User: The target is a tail assembly chaperone from Bifidobacteriaceae, or possibly one domain of it: MSTPKQPQDHKPKKGPRTVTVQDVTVTVDPDVFDDLDVLEMLYRIQSADEDGGDDSDALAIVPFLMRILGPSYKPAKDALRDPDTGRIPLEKVGAFLGDLMGKLAPNS

The starting binder is a nanobody, numbered sequentially along its chain: DVQLVESGGGLVQAGGSLGLSCAASGTSSGFNRVGWYRQAPGKQREMVATSFSDGSTNYADSAKGRFTISRDNAKNTVYLQMNSLKPEDTAVYYCNYREQTGLLRSENYWGQGTQVTVSS

Structure prediction before any mutation:
Amino acid sequence: MSTPKQPQDHKPKKGPRTVTVQDVTVTVDPDVFDDLDVLEMLYRIQSADEDGGDDSDALAIVPFLMRILGPSYKPAKDALRDPDTGRIPLEKVGAFLGDLMGKLAPNS
Amino acid sequence: DVQLVESGGGLVQAGGSLGLSCAASGTSSGFNRVGWYRQAPGKQREMVATSFSDGSTNYADSAKGRFTISRDNAKNTVYLQMNSLKPEDTAVYYCNYREQTGLLRSENYWGQGTQVTVSS
Repeated sequence: MSTPKQPQDHKPKKGPRTVTVQDVTVTVDPDVFDDLDVLEMLYRIQSADEDGGDDSDALAIVPFLMRILGPSYKPAKDALRDPDTGRIPLEKVGAFLGDLMGKLAPNS
Repeated sequence: DVQLVESGGGLVQAGGSLGLSCAASGTSSGFNRVGWYRQAPGKQREMVATSFSDGSTNYADSAKGRFTISRDNAKNTVYLQMNSLKPEDTAVYYCNYREQTGLLRSENYWGQGTQVTVSS
């Protein structure tokens, strides 16, 4: 008597993953996070988010986005740009990152 | 303070339908993400459906084609319509509200949960 077990193991996919965030298709290679420079950027951004944090540490968002978005960096900026002011508000960048991480790690 | 109250759970036969709702109060304006998660006994909590700040939606593979997330902003309420229910959908269903408060920081709120039981 056979009892087939079909464990649906949702192991993370290896290699680059592609998701769509706010009409921008983004491909993220998870190996970009295995990088001390990227971890340092994350540390600085998180420190700037804290109450009393140093606003100059928020500037690390720029090299961080360039690194994780790669070719999608310019399309992402264009999608986030306010058509009336021409600016890219940091509040919109935060929402974009939140949605991106939520799509990459839905069970976190 | 943010408060989330789920309702609509209950007992239903396999193949049936249920509609869940989650009434939210104390939510701030701005970018938010809402979703439904479920947890069966002895299992980890898993995402079922998410509505993102841009209005896009994402579904677990087990829910695609059967479940639909929607919102009514005027009532500050999020819904999950569940059709073609199966015994494996039996779980406590939780409403989740997540508010992005910084570049990497978010606040995460959960409801009390509502039991859904699907009998064969």

How does it sit?

Expert: All structures and outcomes here are computed predictions, untested by experiment. In CDR3, Leu103 and Leu104 rest on a hydrophobic patch around target Ile45, and their backbone hydrogen-bonds to target Asp49. CDR2 meets the target helix bearing Asp99 and Lys103, CDR1 lies farther along it, and the framework reaches target Pro106. Each step is compared with the template, the best design so far.

User: Take arginine in place of Phe31, which lies against target Glu91, Lys92 and Ala95, and tyrosine in place of binder Gly102, which grazes target Asp49 and Gly94. Would this beat the template?

Expert: Probably not; it is predicted to fall short, with no reliable placement on the target. Losing a flat ring or crowding the CDR3 turn could each be responsible.

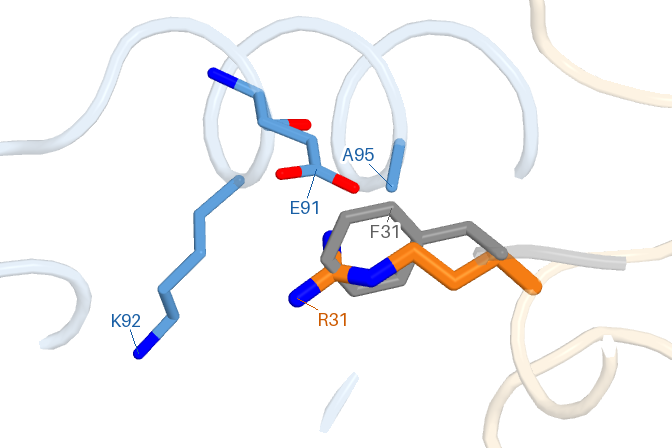
Arginine in place of Phe31 near Glu91, Lys92 and Ala95, with the old side chain gray, the new orange and target residues blue. Throughout, dashed lines are the polar contacts of just the one model drawn; the discussion ignores those that don't recur across predictions.

User: Arg105 leans on target Asp49. With glycine in its place, is binding weaker or stronger?

Expert: Weaker, most likely, and the predicted pose is uncertain. Glycine removes a positive side chain beside an acidic stretch and may loosen the loop.

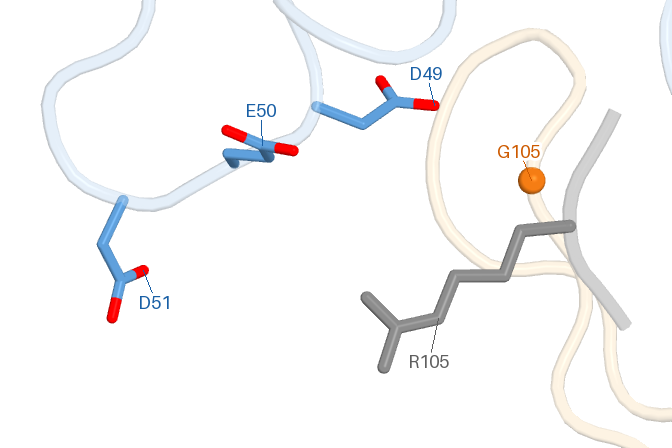
Glycine in place of Arg105, near target Asp49, Glu50 and Asp51.

User: Phe52 covers target Asp99, Gly102 and Lys103; Leu104 touches target Leu42, Ile45, Gln46 and Asp49. With tryptophan in place of Phe52 and valine in place of Leu104, does the hold change?

Expert: Yes, it is predicted to loosen, leaving no dependable pose. Tryptophan may be too large, or valine too short.

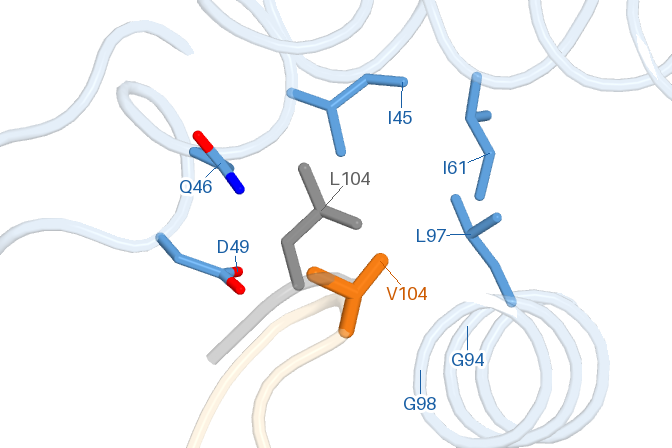
Valine in place of Leu104, near target Ile45, Gln46 and Leu97.

User: Leu103 nestles against target Ile45, Ile61 and Val93. Does histidine in its place, with proline in place of the helix-covering Phe52, harm or help the interface?

Expert: Predicted binding suffers badly, and the placement is unclear. Histidine is polar for that greasy pocket, and proline removes a ring and constrains the backbone; either could explain it.

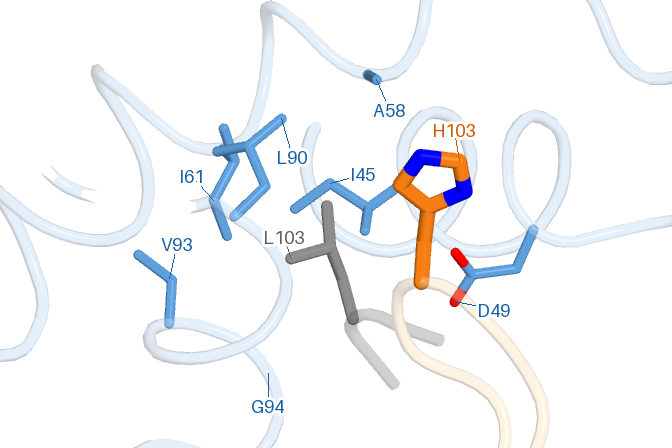
Histidine in place of Leu103, overlaid on the template's pose near target Ile45, Ile61 and Val93.

User: Gln100 rests on target Gly94. Would glutamate in its place beat the template?

Expert: Probably not; the prediction is worse, without a trustworthy pose. The shape is similar, so the likely cost is a charge pressed against an uncharged patch of helix.

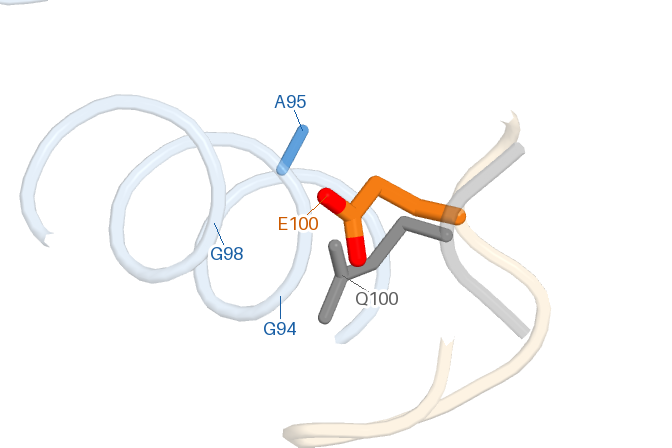
Glutamate in place of Gln100, near target Gly94, Ala95 and Gly98.

User: Ser53 hydrogen-bonds to target Asp99, and Phe31 lies over target Ala95. Is binding weaker or stronger with arginine in place of Ser53 and leucine in place of Phe31?

Expert: Weaker, most likely, with the pose in doubt. Arginine may be too long despite its complementary charge, or the lost ring may matter.

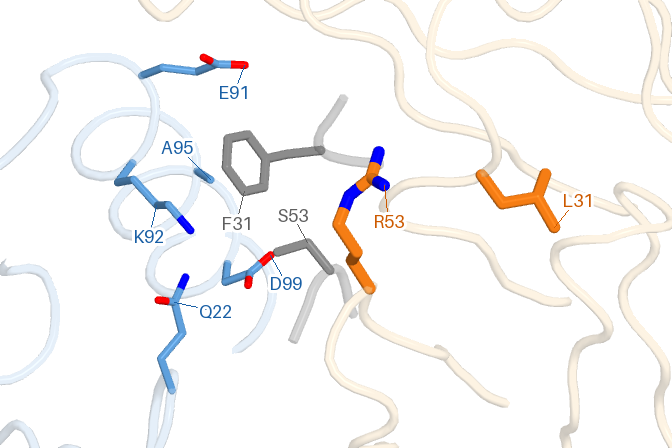
Leucine in place of Phe31 and arginine in place of Ser53, overlaid on the template's pose near target Glu91, Ala95 and Asp99.

User: Does aspartate alone in place of Ser53, the partner of target Asp99, change the hold?

Expert: Yes, it is expected to weaken, and no clear pose emerges. A hydrogen-bond donor becomes an acid, which probably repels Asp99.

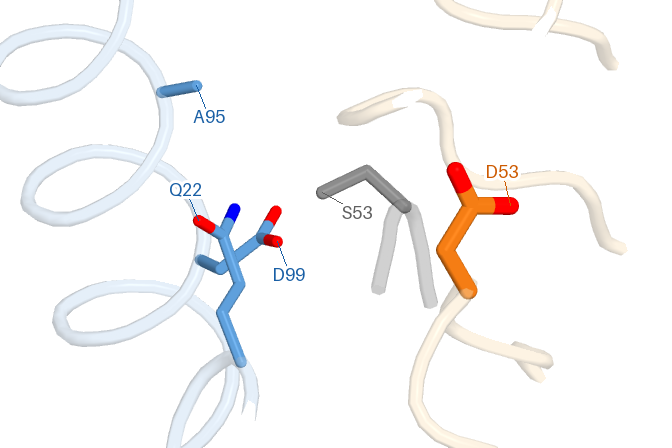
Aspartate in place of Ser53, near target Gln22, Ala95 and Asp99.

User: Does tyrosine in place of Phe31, beside target Glu91, Lys92 and Ala95, harm or help?

Expert: It likely benefits binding, and this becomes the template. Yet Tyr31 makes no consistent target contact here, so the contacts do not explain the gain.

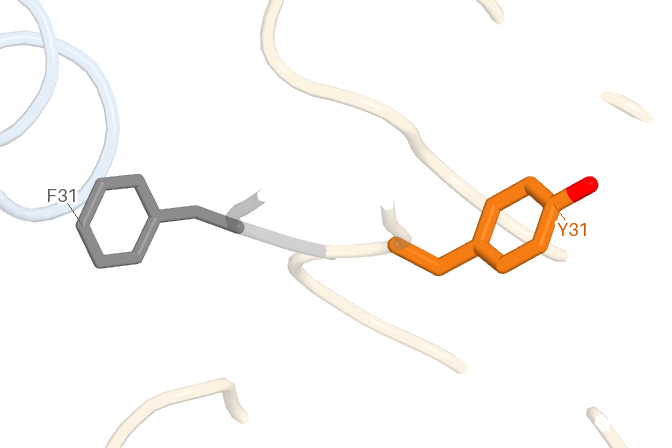
Tyrosine in place of Phe31, with the old binder overlaid on the new pose and no target residue near enough to draw.

User: Binder Asn108 has no lasting target contact. Would tyrosine in its place beat the template?

Expert: No, it is predicted to fall far short, with no convincing pose. No lost contact accounts for that; perhaps the ring disturbs the shape of CDR3.

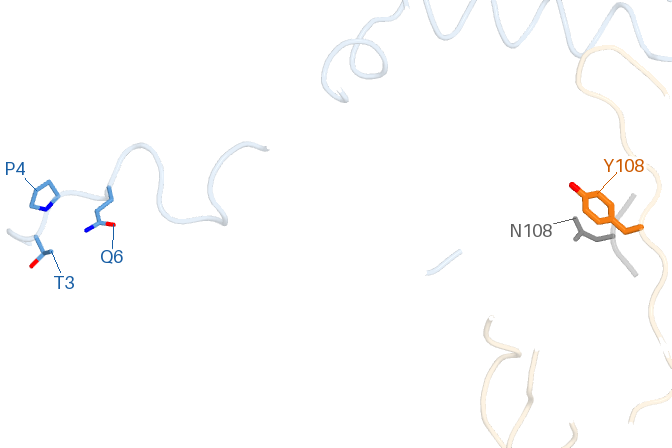
Tyrosine in place of Asn108, near target Thr3, Pro4 and Gln6.

User: Asp54 hydrogen-bonds to target Gln22 and forms a salt bridge with Lys103, though close to Asp99. Gln100 hydrogen-bonds to target Gly94's backbone. Is binding weaker or stronger with glutamate in place of Asp54 and methionine in place of Gln100?

Expert: Much weaker, most likely, and the placement is unreliable. Glutamate may overreach, while methionine lacks the hydrogen-bonding amide; their effects cannot be separated.

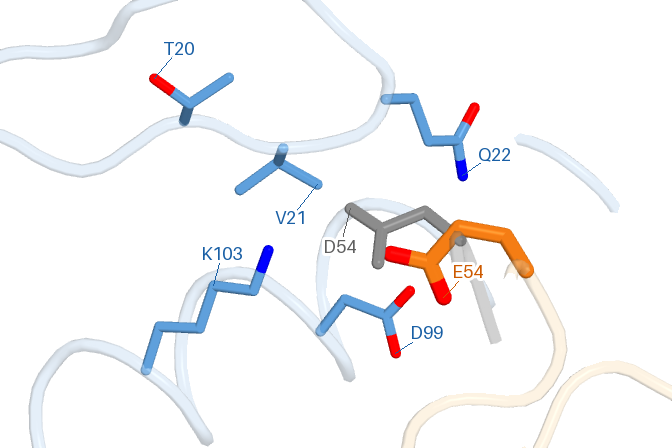
Glutamate in place of Asp54, overlaid on the template's pose near target Gln22, Asp99 and Lys103.

User: Arg33 brushes target Gly102, and Arg105 hydrogen-bonds with target Asp49. Does the hold change with lysine in place of Arg33 and asparagine in place of Arg105?

Expert: Yes, the predicted hold drops sharply, with no settled pose. As with glycine, position 105 loses charge and reach, though Lys33 may share the blame.

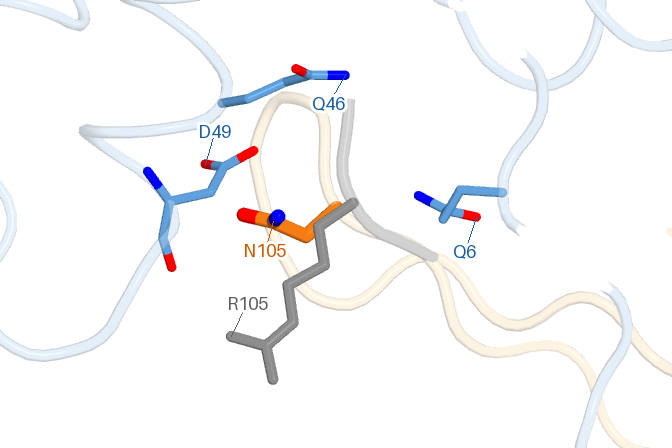
Asparagine in place of Arg105, overlaid on the template's pose near target Gln6, Gln46 and Asp49.

User: Asp54 bridges target Gln22 and Lys103, while Asn58 only skims Lys103. Does glutamine in place of each harm or help?

Expert: Neither; binding likely holds about level, and the template stays. Gln54 still touches Gln22 but loses the hydrogen bond and salt bridge, and Ser53 loses its bond to target Asp99. Gln58 reaches the backbone of Lys103, which may compensate.

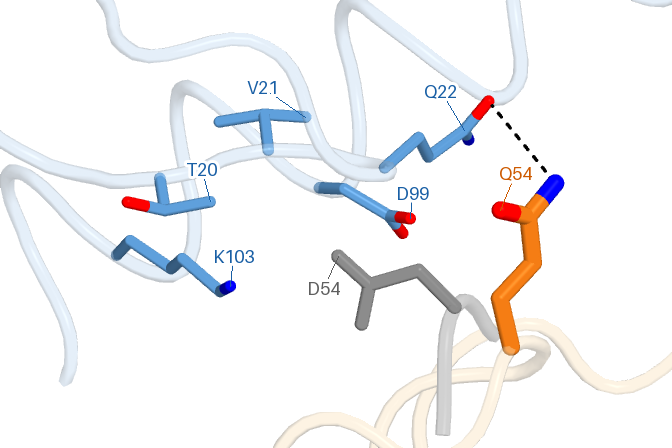
Glutamine in place of Asp54, near target Gln22, Asp99 and Lys103.

User: Take lysine in place of Ser28, which has no regular target contact, and glutamine in place of Asn58, at the edge of target Lys103. Would that beat the template?

Expert: Most likely, yes, and both substitutions carry forward. Gln58 hydrogen-bonds to Lys103's backbone, plausibly through its extra length, and Tyr31 now lies against target Glu91, Lys92 and Ala95. Lys28 makes no stable contact, but an indirect contribution remains possible.

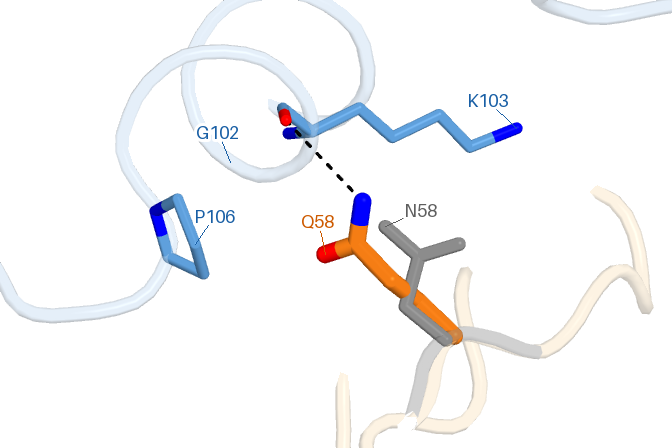
Glutamine in place of Asn58, near target Gly102, Lys103 and Pro106.

User: Ser53 hydrogen-bonds to target Asp99. Arg98 bonds to target Ser108's backbone but sits near target Lys5. Is binding weaker or stronger with threonine in place of Ser53 and alanine in place of Arg98?

Expert: Stronger, most likely, making this the template. Thr53 keeps the hydrogen bonds and adds packing against Asp99, while Ala98 loses its contact but removes a like-charge pairing. Either could help. Arg33 now meets target Gly98, although Tyr31 leaves target Lys92 and Leu103 loses a contact with target Leu90.

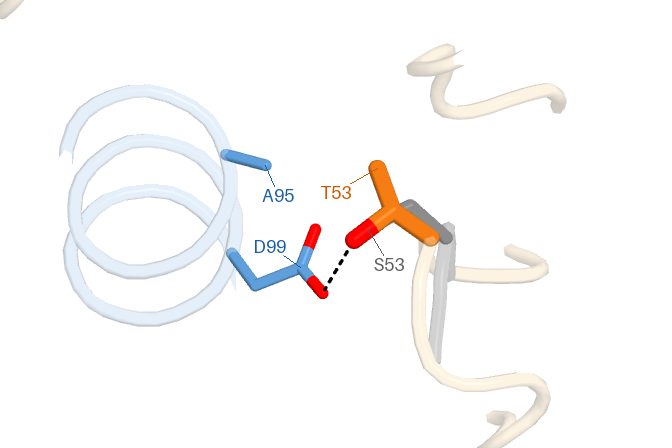
Threonine in place of Ser53, near target Ala95 and Asp99.

User: Arg33 rests on target Gly98, and Ser106 has no persistent contact. Does the hold change with isoleucine in place of Arg33 and threonine in place of Ser106?

Expert: Yes, it is predicted to weaken. Ile33 still meets Gly98, Thr106 stays clear, and CDR1 gains contacts with target Glu91 and Lys92. But Met47 loses target Pro106 and Asn107, and Gln58 loses its hydrogen bond, suggesting a shift away from the target's tail.

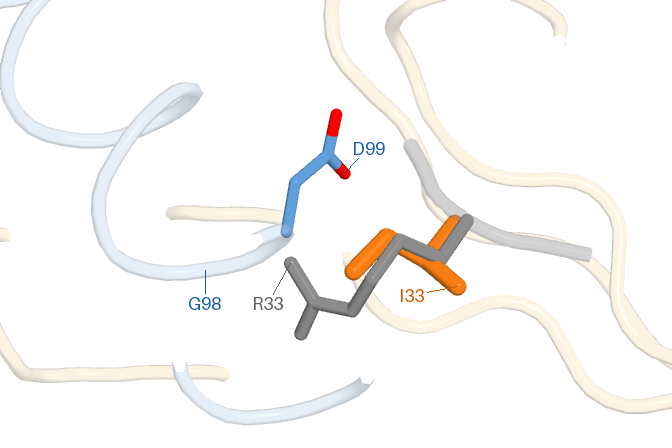
Isoleucine in place of Arg33, near target Gly98 and Asp99.

User: Leu104 now sits against target Ile45, Gln46 and Leu97. Does tyrosine in its place harm or help?

Expert: Binding likely suffers. Tyr104 keeps the backbone bond to target Asp49 and reaches Leu42, Phe64 and Met101, but leaves Ile45. Burying a hydroxyl among those hydrophobic residues may cost more than the extra contact earns.

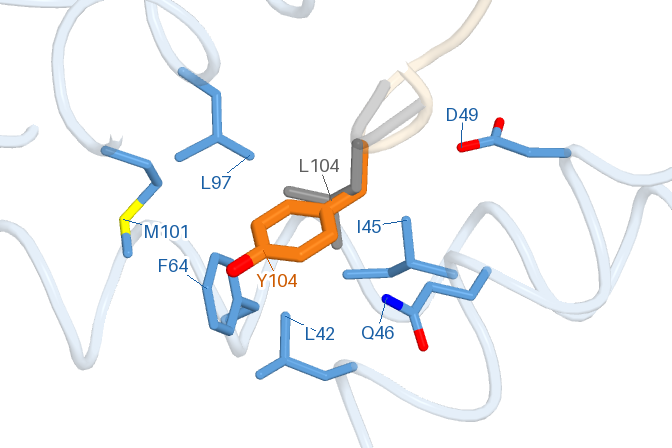
Tyrosine in place of Leu104, near target Leu42, Ile45, Phe64 and Met101.

User: Gln58 hydrogen-bonds to target Lys103's backbone. Would glutamate in its place beat the template?

Expert: Probably not; it is predicted to fall short. Glu58 hardly reaches Lys103, and Met47 loses target Pro106 and Asn107. The bond probably needs an amide donating to a backbone carbonyl, which charged glutamate cannot do.

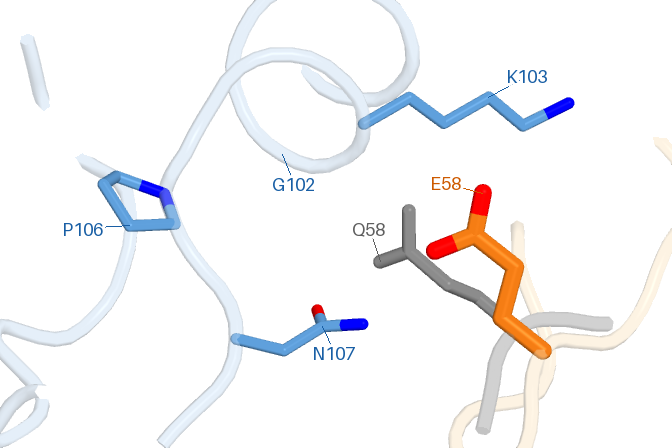
Glutamate in place of Gln58, near target Lys103, Pro106 and Asn107.

User: Which design comes out best, and what does this target want?

Expert: The design carrying Lys28, Tyr31, Thr53, Gln58 and Ala98 is predicted to bind far better than the start, with a confidently modelled interface: DVQLVESGGGLVQAGGSLGLSCAASGTKSGYNRVGWYRQAPGKQREMVATSFTDGSTQYADSAKGRFTISRDNAKNTVYLQMNSLKPEDTAVYYCNYAEQTGLLRSENYWGQGTQVTVSS

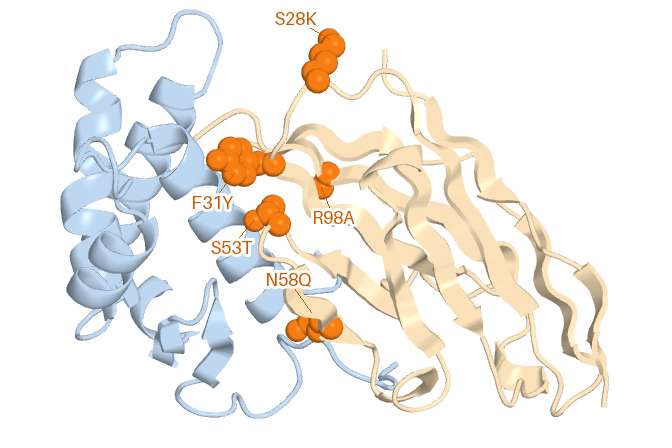
The final complex, target pale blue and binder pale orange, with side chains that differ from the start as orange spheres.

The predictions favor leucines at binder positions 103 and 104 for the hydrophobic patch around target Ile45, with Arg105 beside target Asp49. Along the helix, they favor Tyr31 near target Ala95, Gln100 against target Gly94, Phe52 over target Gly102, and a small hydroxyl side chain at 53 for target Asp99. Asp54 and Gln58 engage target Lys103, while Met47 holds the tail. Support is less direct for positions changed only in pairs, and Met47 is never varied.

They disfavor acids at binder positions 53, 58 and 100, glycine at 105, and tyrosine at 104 or 108. Overall, this target appears to prefer modest refinements that preserve hydrogen-bond donors over added bulk or negative charge.